Client: A tryptophan on one of the target's strands sits in the middle of the site. The target is an HK97 gp10 family phage protein from Nocardia cyriacigeorgica, possibly just one domain of it.

Target sequence: MNVLPDLTEVVAQLDDADDESAFGQVSARERLGKLDEDVRSSLATYLDESSALWVTASIDDPLDPAAKRVVSIGYSTDGTWAWPSYWGYFVRQYGVEVPAEFVAHARERKFVPAVLDRDALRAAEREFENLLG

Starting 78-residue minibinder: MSKKLIIFIVREILKYAKNFDPEEVIKLIEEYADDDDEEDLKKRVLELLEEMEKYYKDRGDDVGAELFKSVREYIKNR

Folding the sequences together gives this model.
């Protein structure tokens, strides 16, 4: 299973924030508007509407303090990849560049969101847990 | 729900809970995980999350209270 990194601006800032992210971090600010516009809406929908491993609540957008409760905390999956659930928001809102390997994967799936059944979701959960240690 | 996933989820929400030392909370949960089965760990974690939710609610921090409430409800239903 492959995992998208956290966005640095979303993760709560500590002196050693890299130790807080199991799958690394990348800066959203450094990647603003770099995603190809032809995939932005489809990729955001794929990221938002695929299955949830776990989802809790939303926090405010760290790039726009007026945007309240729009950044979803949790993890989503299509059974092959997992990602922080908020990635779709940053893709749709800011065109944040997503790693090309993931974009190619989502394109092969024709950006059809992955709605996993119970058994497939539990299998994805076990794969995710195995990455944790 | 596995012990590893419970610990990961709690660690993730602690990134946004600035008034607690994440390391102290996780150390306590890991000690429970060493001694308890999954059902007993789940009960202890749910009690801890309820205390943390109350802490933020008492201080008027709705974002913090909602994070812990939502995780508590997720874990309870799994």
């Amino acid at each position: 299973m492959n995992v998208l990194p956290d966005l640095t601006e979303v993760v709560a800032q500590l002196d050693d924030a890299d130790d807080e992210s199991a799958f690394g971090q990348v800066s959203a600010r450094e990647r603003l508007g770099k995603l190809d516009e032809d995939v932005r809406s489809s990729l955001a929908t794929y990221l938002d509407e695929s299955s949830a491993l776990w989802v809790t609540a939303s926090i405010d957008d760290p790039l726009d303090p007026a945007a309240k409760r729009v950044v979803s905390i949790g993890y989503s999956t299509d059974g092959t990849w997992a990602w922080p659930s908020y990635w779709g928001y940053f893709v749709r809102q800011y065109g944040v560049e997503v790693p090309a390997e993931f974009v190619a994967h989502a394109r092969e799936r024709k950006f059809v969101p992955a709605v996993l059944d119970r058994d497939a979701l539990r299998a994805a959960e076990r794969e995710f847990e195995n990455l944790l240690g | 729900m596995s012990k590893k996933l419970i610990i990961f989820i709690v660690r993730e929400i602690l990134k946004y809970a600035k008034n607690f030392d994440p390391e102290e909370v996780i150390k306590l949960i890991e000690e429970y995980a060493d001694d308890d089965d999954e059902e007993d760990l789940k009960k202890r974690v749910l009690e801890l999350l309820e205390e943390m939710e109350k802490y933020y609610k008492d201080r008027g921090d709705d974002v913090g209270a909602e994070l812990f409430k939502s995780v508590r409800e997720y874990i309870k239903n799994r």

Consultant: That is the target's Trp54, and the binder's first and fourth helices lie against it and its neighbors. Every structure here is a model, and every verdict on binding is computed, not measured.

Client: Call the best binder so far the parent. What happens with methionine in place of its Leu5 and asparagine in place of Asp62?

Consultant: This mutant is predicted to impair binding. In the first helix, Met5 trades the target's Glu125 for Phe128, while Asn62 loses a faint contact with the target's Arg69. The binder's Lys15 also loses its salt bridge to the target's Asp6. Either change could be responsible.

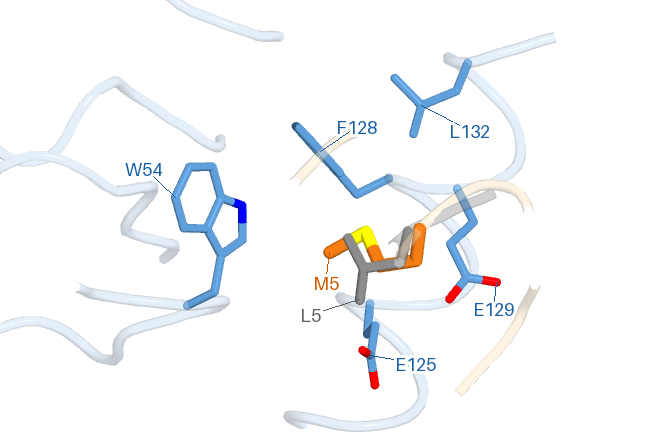
Methionine in place of Leu5 near the target's Glu125, Phe128 and Glu129, with the old side chain gray, the new one orange and target residues blue. Only one of the repeated predictions is pictured each time, with dashes for its possible hydrogen bonds; the discussion ignores those that don't recur across predictions.

Client: And lysine in place of Arg11, with glycine in place of Ser70?

Consultant: Predicted affinity rises, and this becomes the parent. Position 11 has no lasting target contact either way. In the fourth helix, Ser70 rests on the target's Thr56, which Gly70 only grazes, but the binder's backbone at Leu67 and Val71 now hydrogen-bonds to that threonine. Removing a side chain may let the helix settle closer.

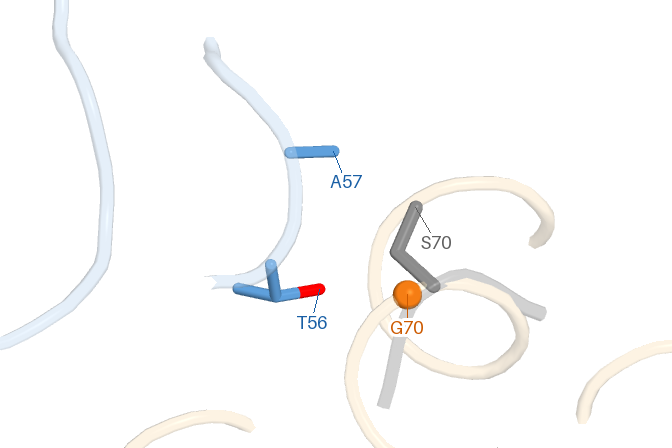
Glycine in place of Ser70, beside the target's Thr56 and Ala57.

Client: What about aspartate in place of Glu66 and alanine in place of Val71?

Consultant: The pair is computed to be favorable, so both carry forward. The shorter Asp66 keeps the salt bridge to the target's Arg69. Ala71 only brushes the target's Thr56, and the backbone hydrogen bonds from binder positions 67 and 71 disappear. These contacts don't explain the gain.

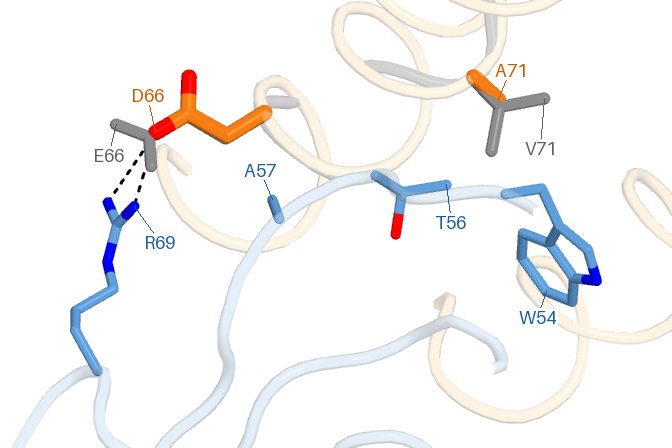
Aspartate in place of Glu66 and alanine in place of Val71, with the target's Trp54, Thr56 and Arg69.

Client: Tyrosine in place of Phe8, glycine in place of Leu67 and phenylalanine in place of Arg78?

Consultant: Predicted affinity falls sharply, and no reliable bound arrangement emerges. In the parent, Phe8 nestles against the target's Tyr75, Phe128 and Leu132, Leu67 covers its Ala57, Ile59 and Ile73, and Arg78 pairs with its Glu125. Disturbing two hydrophobic patches and a salt bridge together is probably too much.

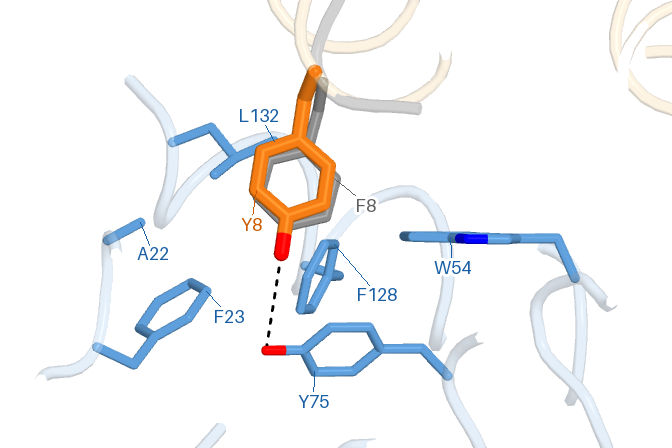
Tyrosine in place of Phe8, among the target's Tyr75, Phe128 and Leu132.

Client: Methionine in place of Leu5, lysine in place of Glu23 and tryptophan in place of Tyr74?

Consultant: Together they are predicted to improve binding, giving a new parent. Met5 leaves the target's Glu125 and reaches Leu53 and Trp54. Trp74 gives up tyrosine's hydrogen bond to the backbone of the target's Leu53 but extends its packing to Val55. Lys23 stays off the interface, and both backbone bonds to the target's Thr56 return. Fuller hydrophobic coverage plausibly helps, though Met5 also appears in the earlier unfavorable pair.

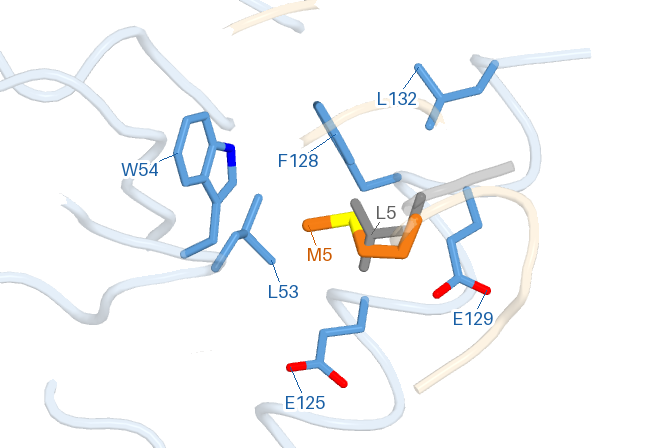
Methionine in place of Leu5, near the target's Leu53, Trp54 and Phe128.

Client: Proline in place of Lys18, methionine in place of Pro22 and serine in place of Leu28?

Consultant: Predicted affinity holds level, so the parent stays. Pro18, in a loop, meets the target's Ala12 and Gln13, and Met22, in the second helix, reaches its Gln13, Leu14 and Asp15. Ser28 makes no contact. The extra contacts at this edge bring no net gain.

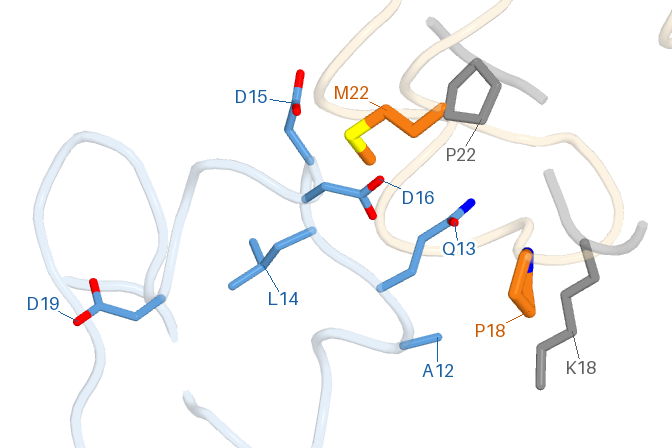
Methionine in place of Pro22 and proline in place of Lys18, by the target's Gln13, Leu14 and Asp15.

Client: Proline in place of Lys18, isoleucine in place of Val25 and serine in place of Asp37?

Consultant: The set is computed to be neutral. Lys18 only skims the target's Gln13, and none of the new residues holds a contact.

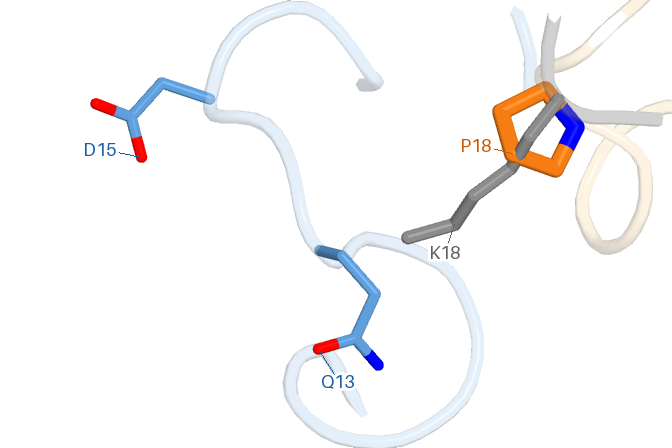
Proline in place of Lys18, near the target's Gln13 and Asp15.

Client: Just proline in place of Lys18 and methionine in place of Pro22?

Consultant: Predicted binding is essentially unchanged. Both now lean on the target's Leu14, while the binder's Ile13 loses the target's Thr56. The pair fares alike with or without Ser28.

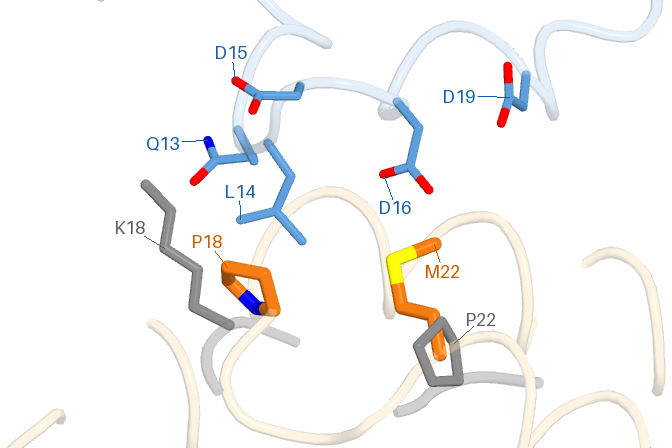
Methionine in place of Pro22 and proline in place of Lys18, near the target's Gln13 and Leu14.

Client: Tyrosine in place of Lys15, lysine in place of Leu67 and leucine in place of Trp74?

Consultant: This is predicted to impair binding severely, with no dependable model of the complex. Tyrosine cannot keep Lys15's salt bridge to the target's Asp6, Lys67 brings charge to a hydrophobic patch, and Leu74 offers less surface for the target's Trp54. Any of them could contribute.

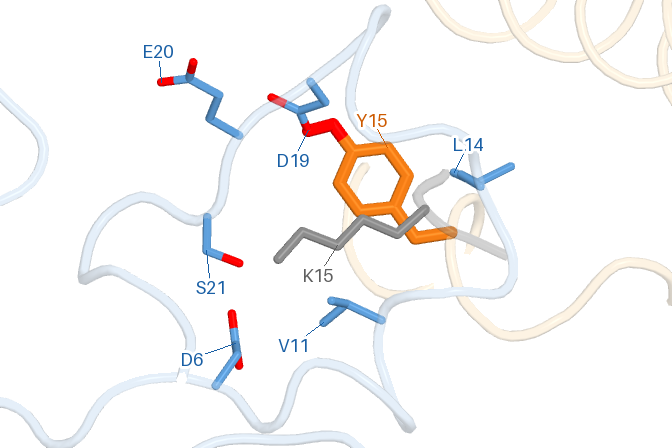
Tyrosine in place of Lys15, near the target's Asp6, Leu14 and Glu20.

Client: Serine in place of Asp37 and alanine in place of Asp40?

Consultant: Predicted affinity stays about where it is. These positions, in a loop and the third helix, are off the interface before and after.

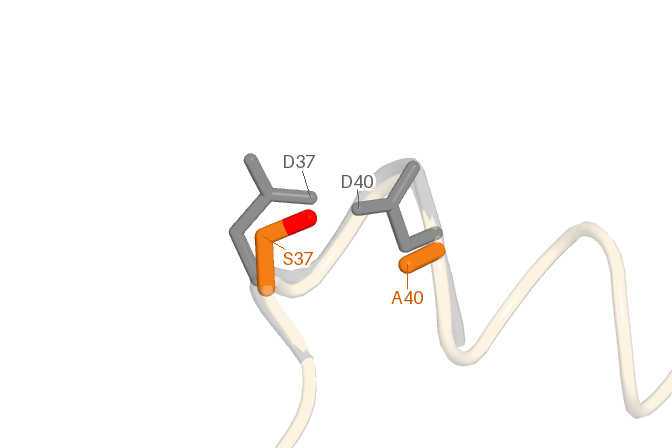
Serine in place of Asp37 and alanine in place of Asp40, with no target residue close enough to draw.

Client: Aspartate in place of Glu12 and phenylalanine in place of Leu67?

Consultant: The combination is computed to be strongly unfavorable. Asp12 still touches the target's Trp54 and escapes the like charge of its Asp6, and Phe67 meets the same hydrophobic residues as leucine. Yet the binder's Ile13, Val63 and Ala71 lose their holds on the target's Trp54, Ile59 and Thr56, respectively. The bulkier ring may prop the helix away, though Asp12 could share the blame.

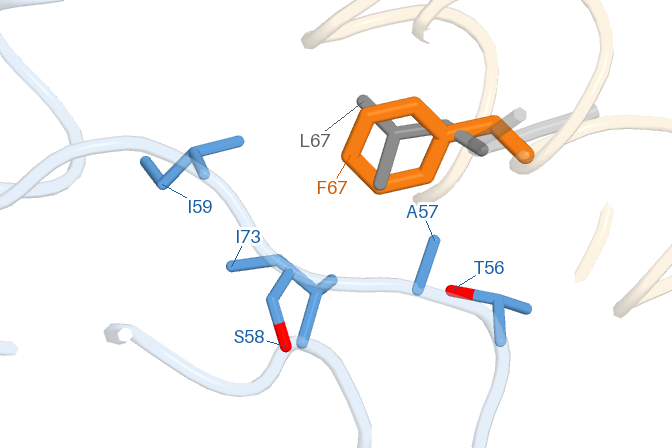
Phenylalanine in place of Leu67, against the target's Ala57, Ile59 and Ile73.

Client: Proline in place of Lys18 and asparagine in place of Asp36?

Consultant: No real shift in binding is predicted. Neither loop residue engages the target, and losing lysine's faint touch on the target's Gln13 seems harmless.

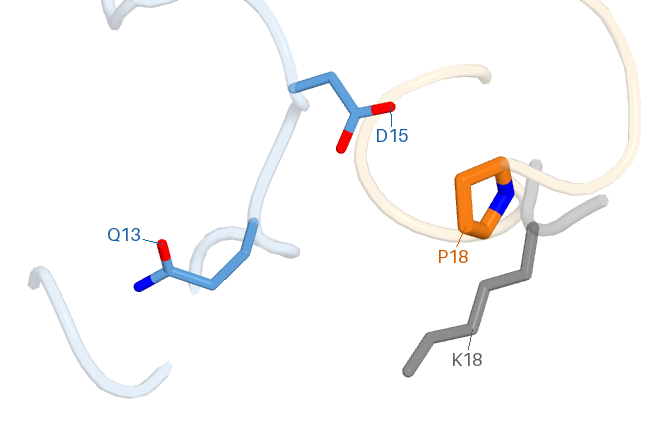
Proline in place of Lys18, with the target's Gln13 and Asp15.

Client: Glutamate in place of Asp66 and tyrosine in place of Trp74?

Consultant: With these two reversions, predicted affinity falls. Glu66 no longer forms the salt bridge to the target's Arg69. Tyr74 regains its hydrogen bond to the target's backbone but stops packing against Leu53 and Val55. Either loss could matter.

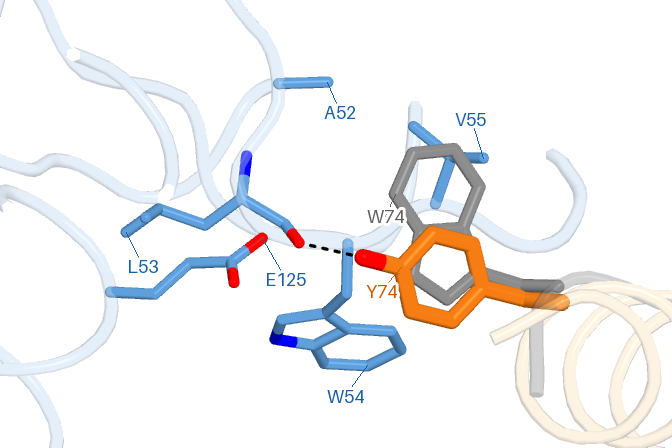
Tyrosine in place of Trp74, beside the target's Leu53, Trp54 and Val55.

Client: Asparagine in place of Asp21 and leucine in place of Ile29?

Consultant: Computed binding hardly moves. Both are conservative changes, in a loop and the second helix, at positions without steady target contact.

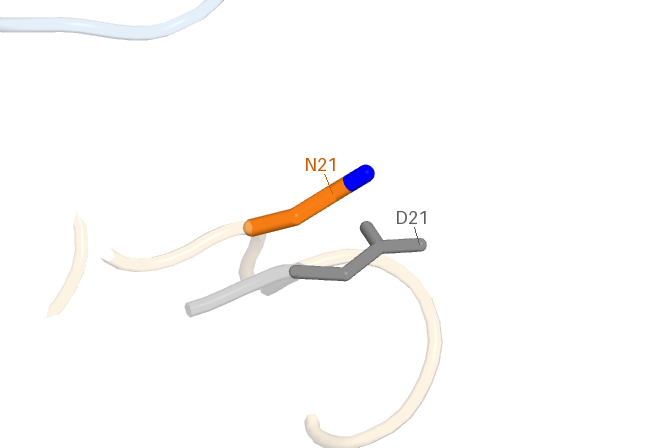
Asparagine in place of Asp21, with the old binder laid onto the new pose and no target residue close enough to draw.

Client: Valine in place of Ile9, lysine in place of Tyr16 and phenylalanine in place of Trp74?

Consultant: Predicted affinity matches the parent's, which stays. Val9 and Phe74 both keep the target's Trp54, though Phe74 lets go of Leu53 and Val55. Lys16 loses the target's Ile59, keeps Ile73, adds Val10 and Val11, and takes over the Asp6 salt bridge from the binder's Lys15. Gains and losses may cancel.

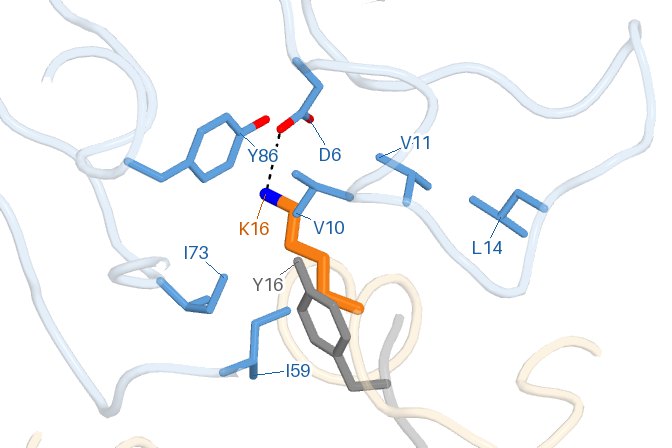
Lysine in place of Tyr16, near the target's Asp6, Val10, Val11 and Ile73.

Client: Leucine in place of Phe8 and methionine in place of Gly70?

Consultant: They are predicted to impair binding. Leu8 falls short of the target's Tyr75, and the binder's Met5 slips off the target's Trp54. Met70 adds packing on the target's Thr56 and Ala57, but its bulk may hinder a close approach.

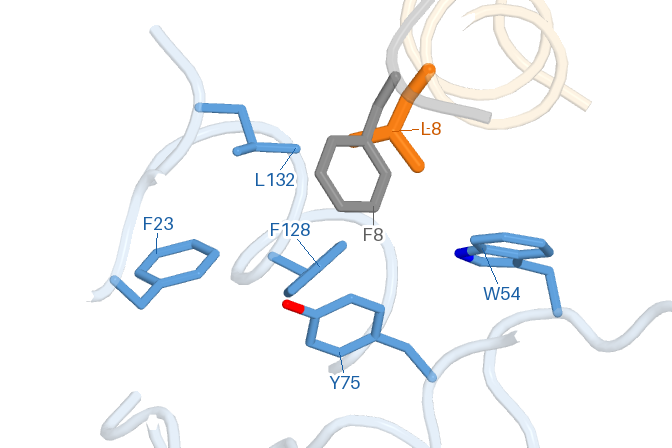
Leucine in place of Phe8, with the target's Tyr75, Phe128 and Leu132.

Client: Phenylalanine in place of Met5 and leucine in place of Ala71?

Consultant: This mutant is computed to bind about as well as the parent. Phe5 exchanges the target's Leu53 for Glu125, while Leu71 adds contact with its Trp54 and keeps the backbone bond to Thr56. Larger hydrophobic residues seem tolerated here.

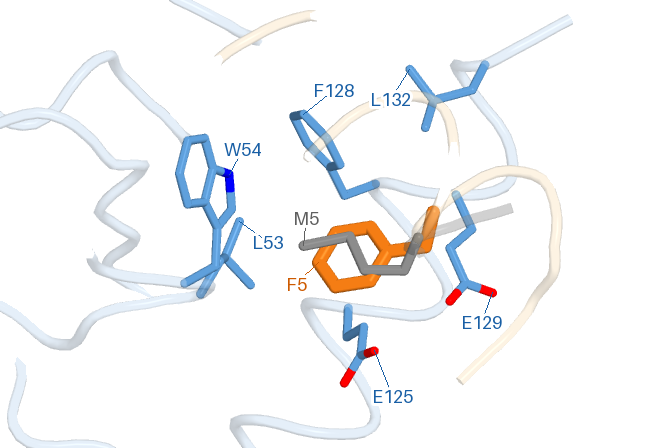
Phenylalanine in place of Met5, among the target's Trp54, Glu125, Phe128 and Glu129.

Client: Valine in place of Phe8 and isoleucine in place of Leu14?

Consultant: The result is computed to be unfavorable. Of phenylalanine's three partners on the target, Val8 retains only Leu132, and the binder's Met5 again leaves the target's Trp54. Position 14 has no contact either way, so an underfilled pocket is the likelier cause.

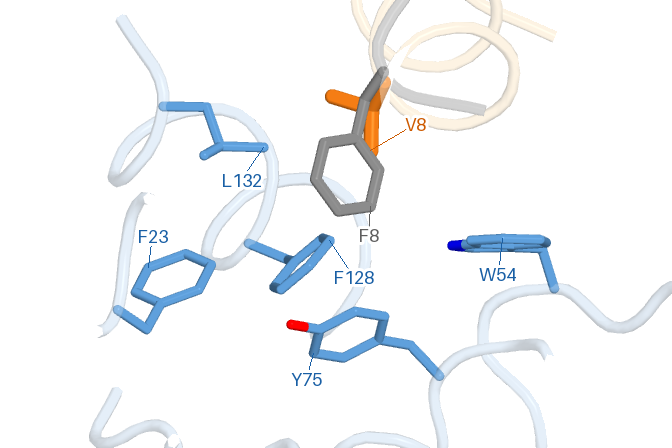
Valine in place of Phe8, facing the target's Tyr75, Phe128 and Leu132.

Client: Leucine in place of Phe8, isoleucine in place of Tyr16 and glutamate in place of Trp74?

Consultant: Predicted affinity falls steeply, and the binder finds no trustworthy placement. Three aromatic contacts go at once, including Tyr16's with the target's Ile59 and Ile73, and Glu74 brings charge to a hydrophobic stretch. Their shares can't be separated.

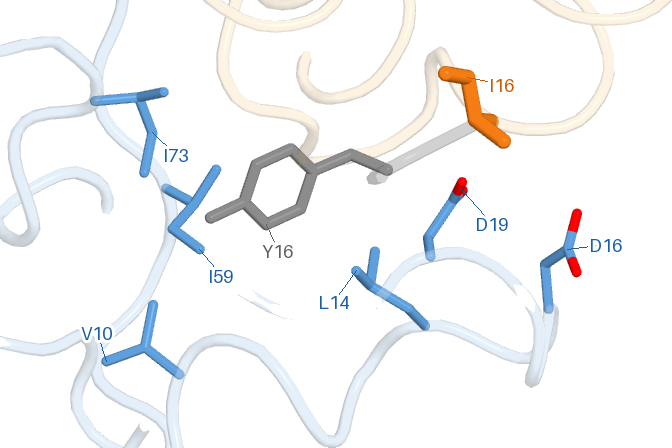
Isoleucine in place of Tyr16, with the mutant laid onto the parent's pose near the target's Val10, Ile59 and Ile73.

Client: Which binder comes out best overall?

Consultant: The one carrying Met5, Lys11, Lys23, Asp66, Gly70, Ala71 and Trp74. Its interface is modeled with confidence, and its predicted binding is far better than the starting binder's.

Its sequence: MSKKMIIFIVKEILKYAKNFDPKEVIKLIEEYADDDDEEDLKKRVLELLEEMEKYYKDRGDDVGADLFKGAREWIKNR

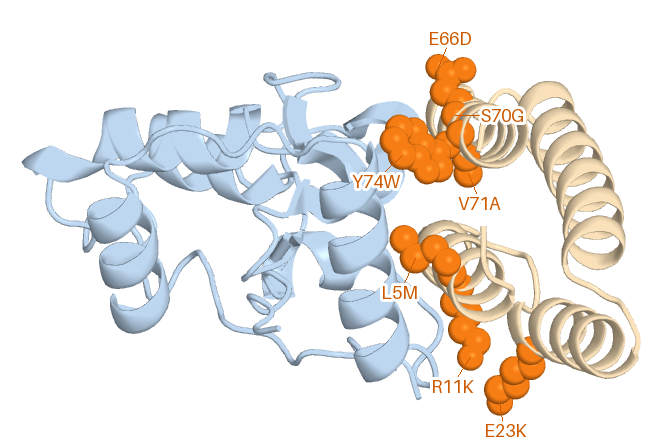
The whole final complex, with the target pale blue, the binder pale orange and side chains that differ from the start as orange spheres.

Client: So what does this target want from a binder?

Consultant: The predictions favor hydrophobic cover around the target's Trp54, supplied by the binder's Met5, Ile9, Ile13 and Trp74, with phenylalanine tolerated at 5 or 74 in some combinations. They favor phenylalanine at binder position 8 against the target's Tyr75, Phe128 and Leu132, leucine at 67 against its Ala57, Ile59 and Ile73, and glycine at 70, where the helix passes its Thr56. Around the rim, the binder's Lys15, Asp66 and Arg78 complement the target's Asp6, Arg69 and Glu125.

Since changes always come in groups, single-residue lessons are inferences. Still, the predictions argue against shrinking Phe8, replacing Leu67 or putting charge at 67 or 74, and they show little gain from reworking the binder's loops or middle helices.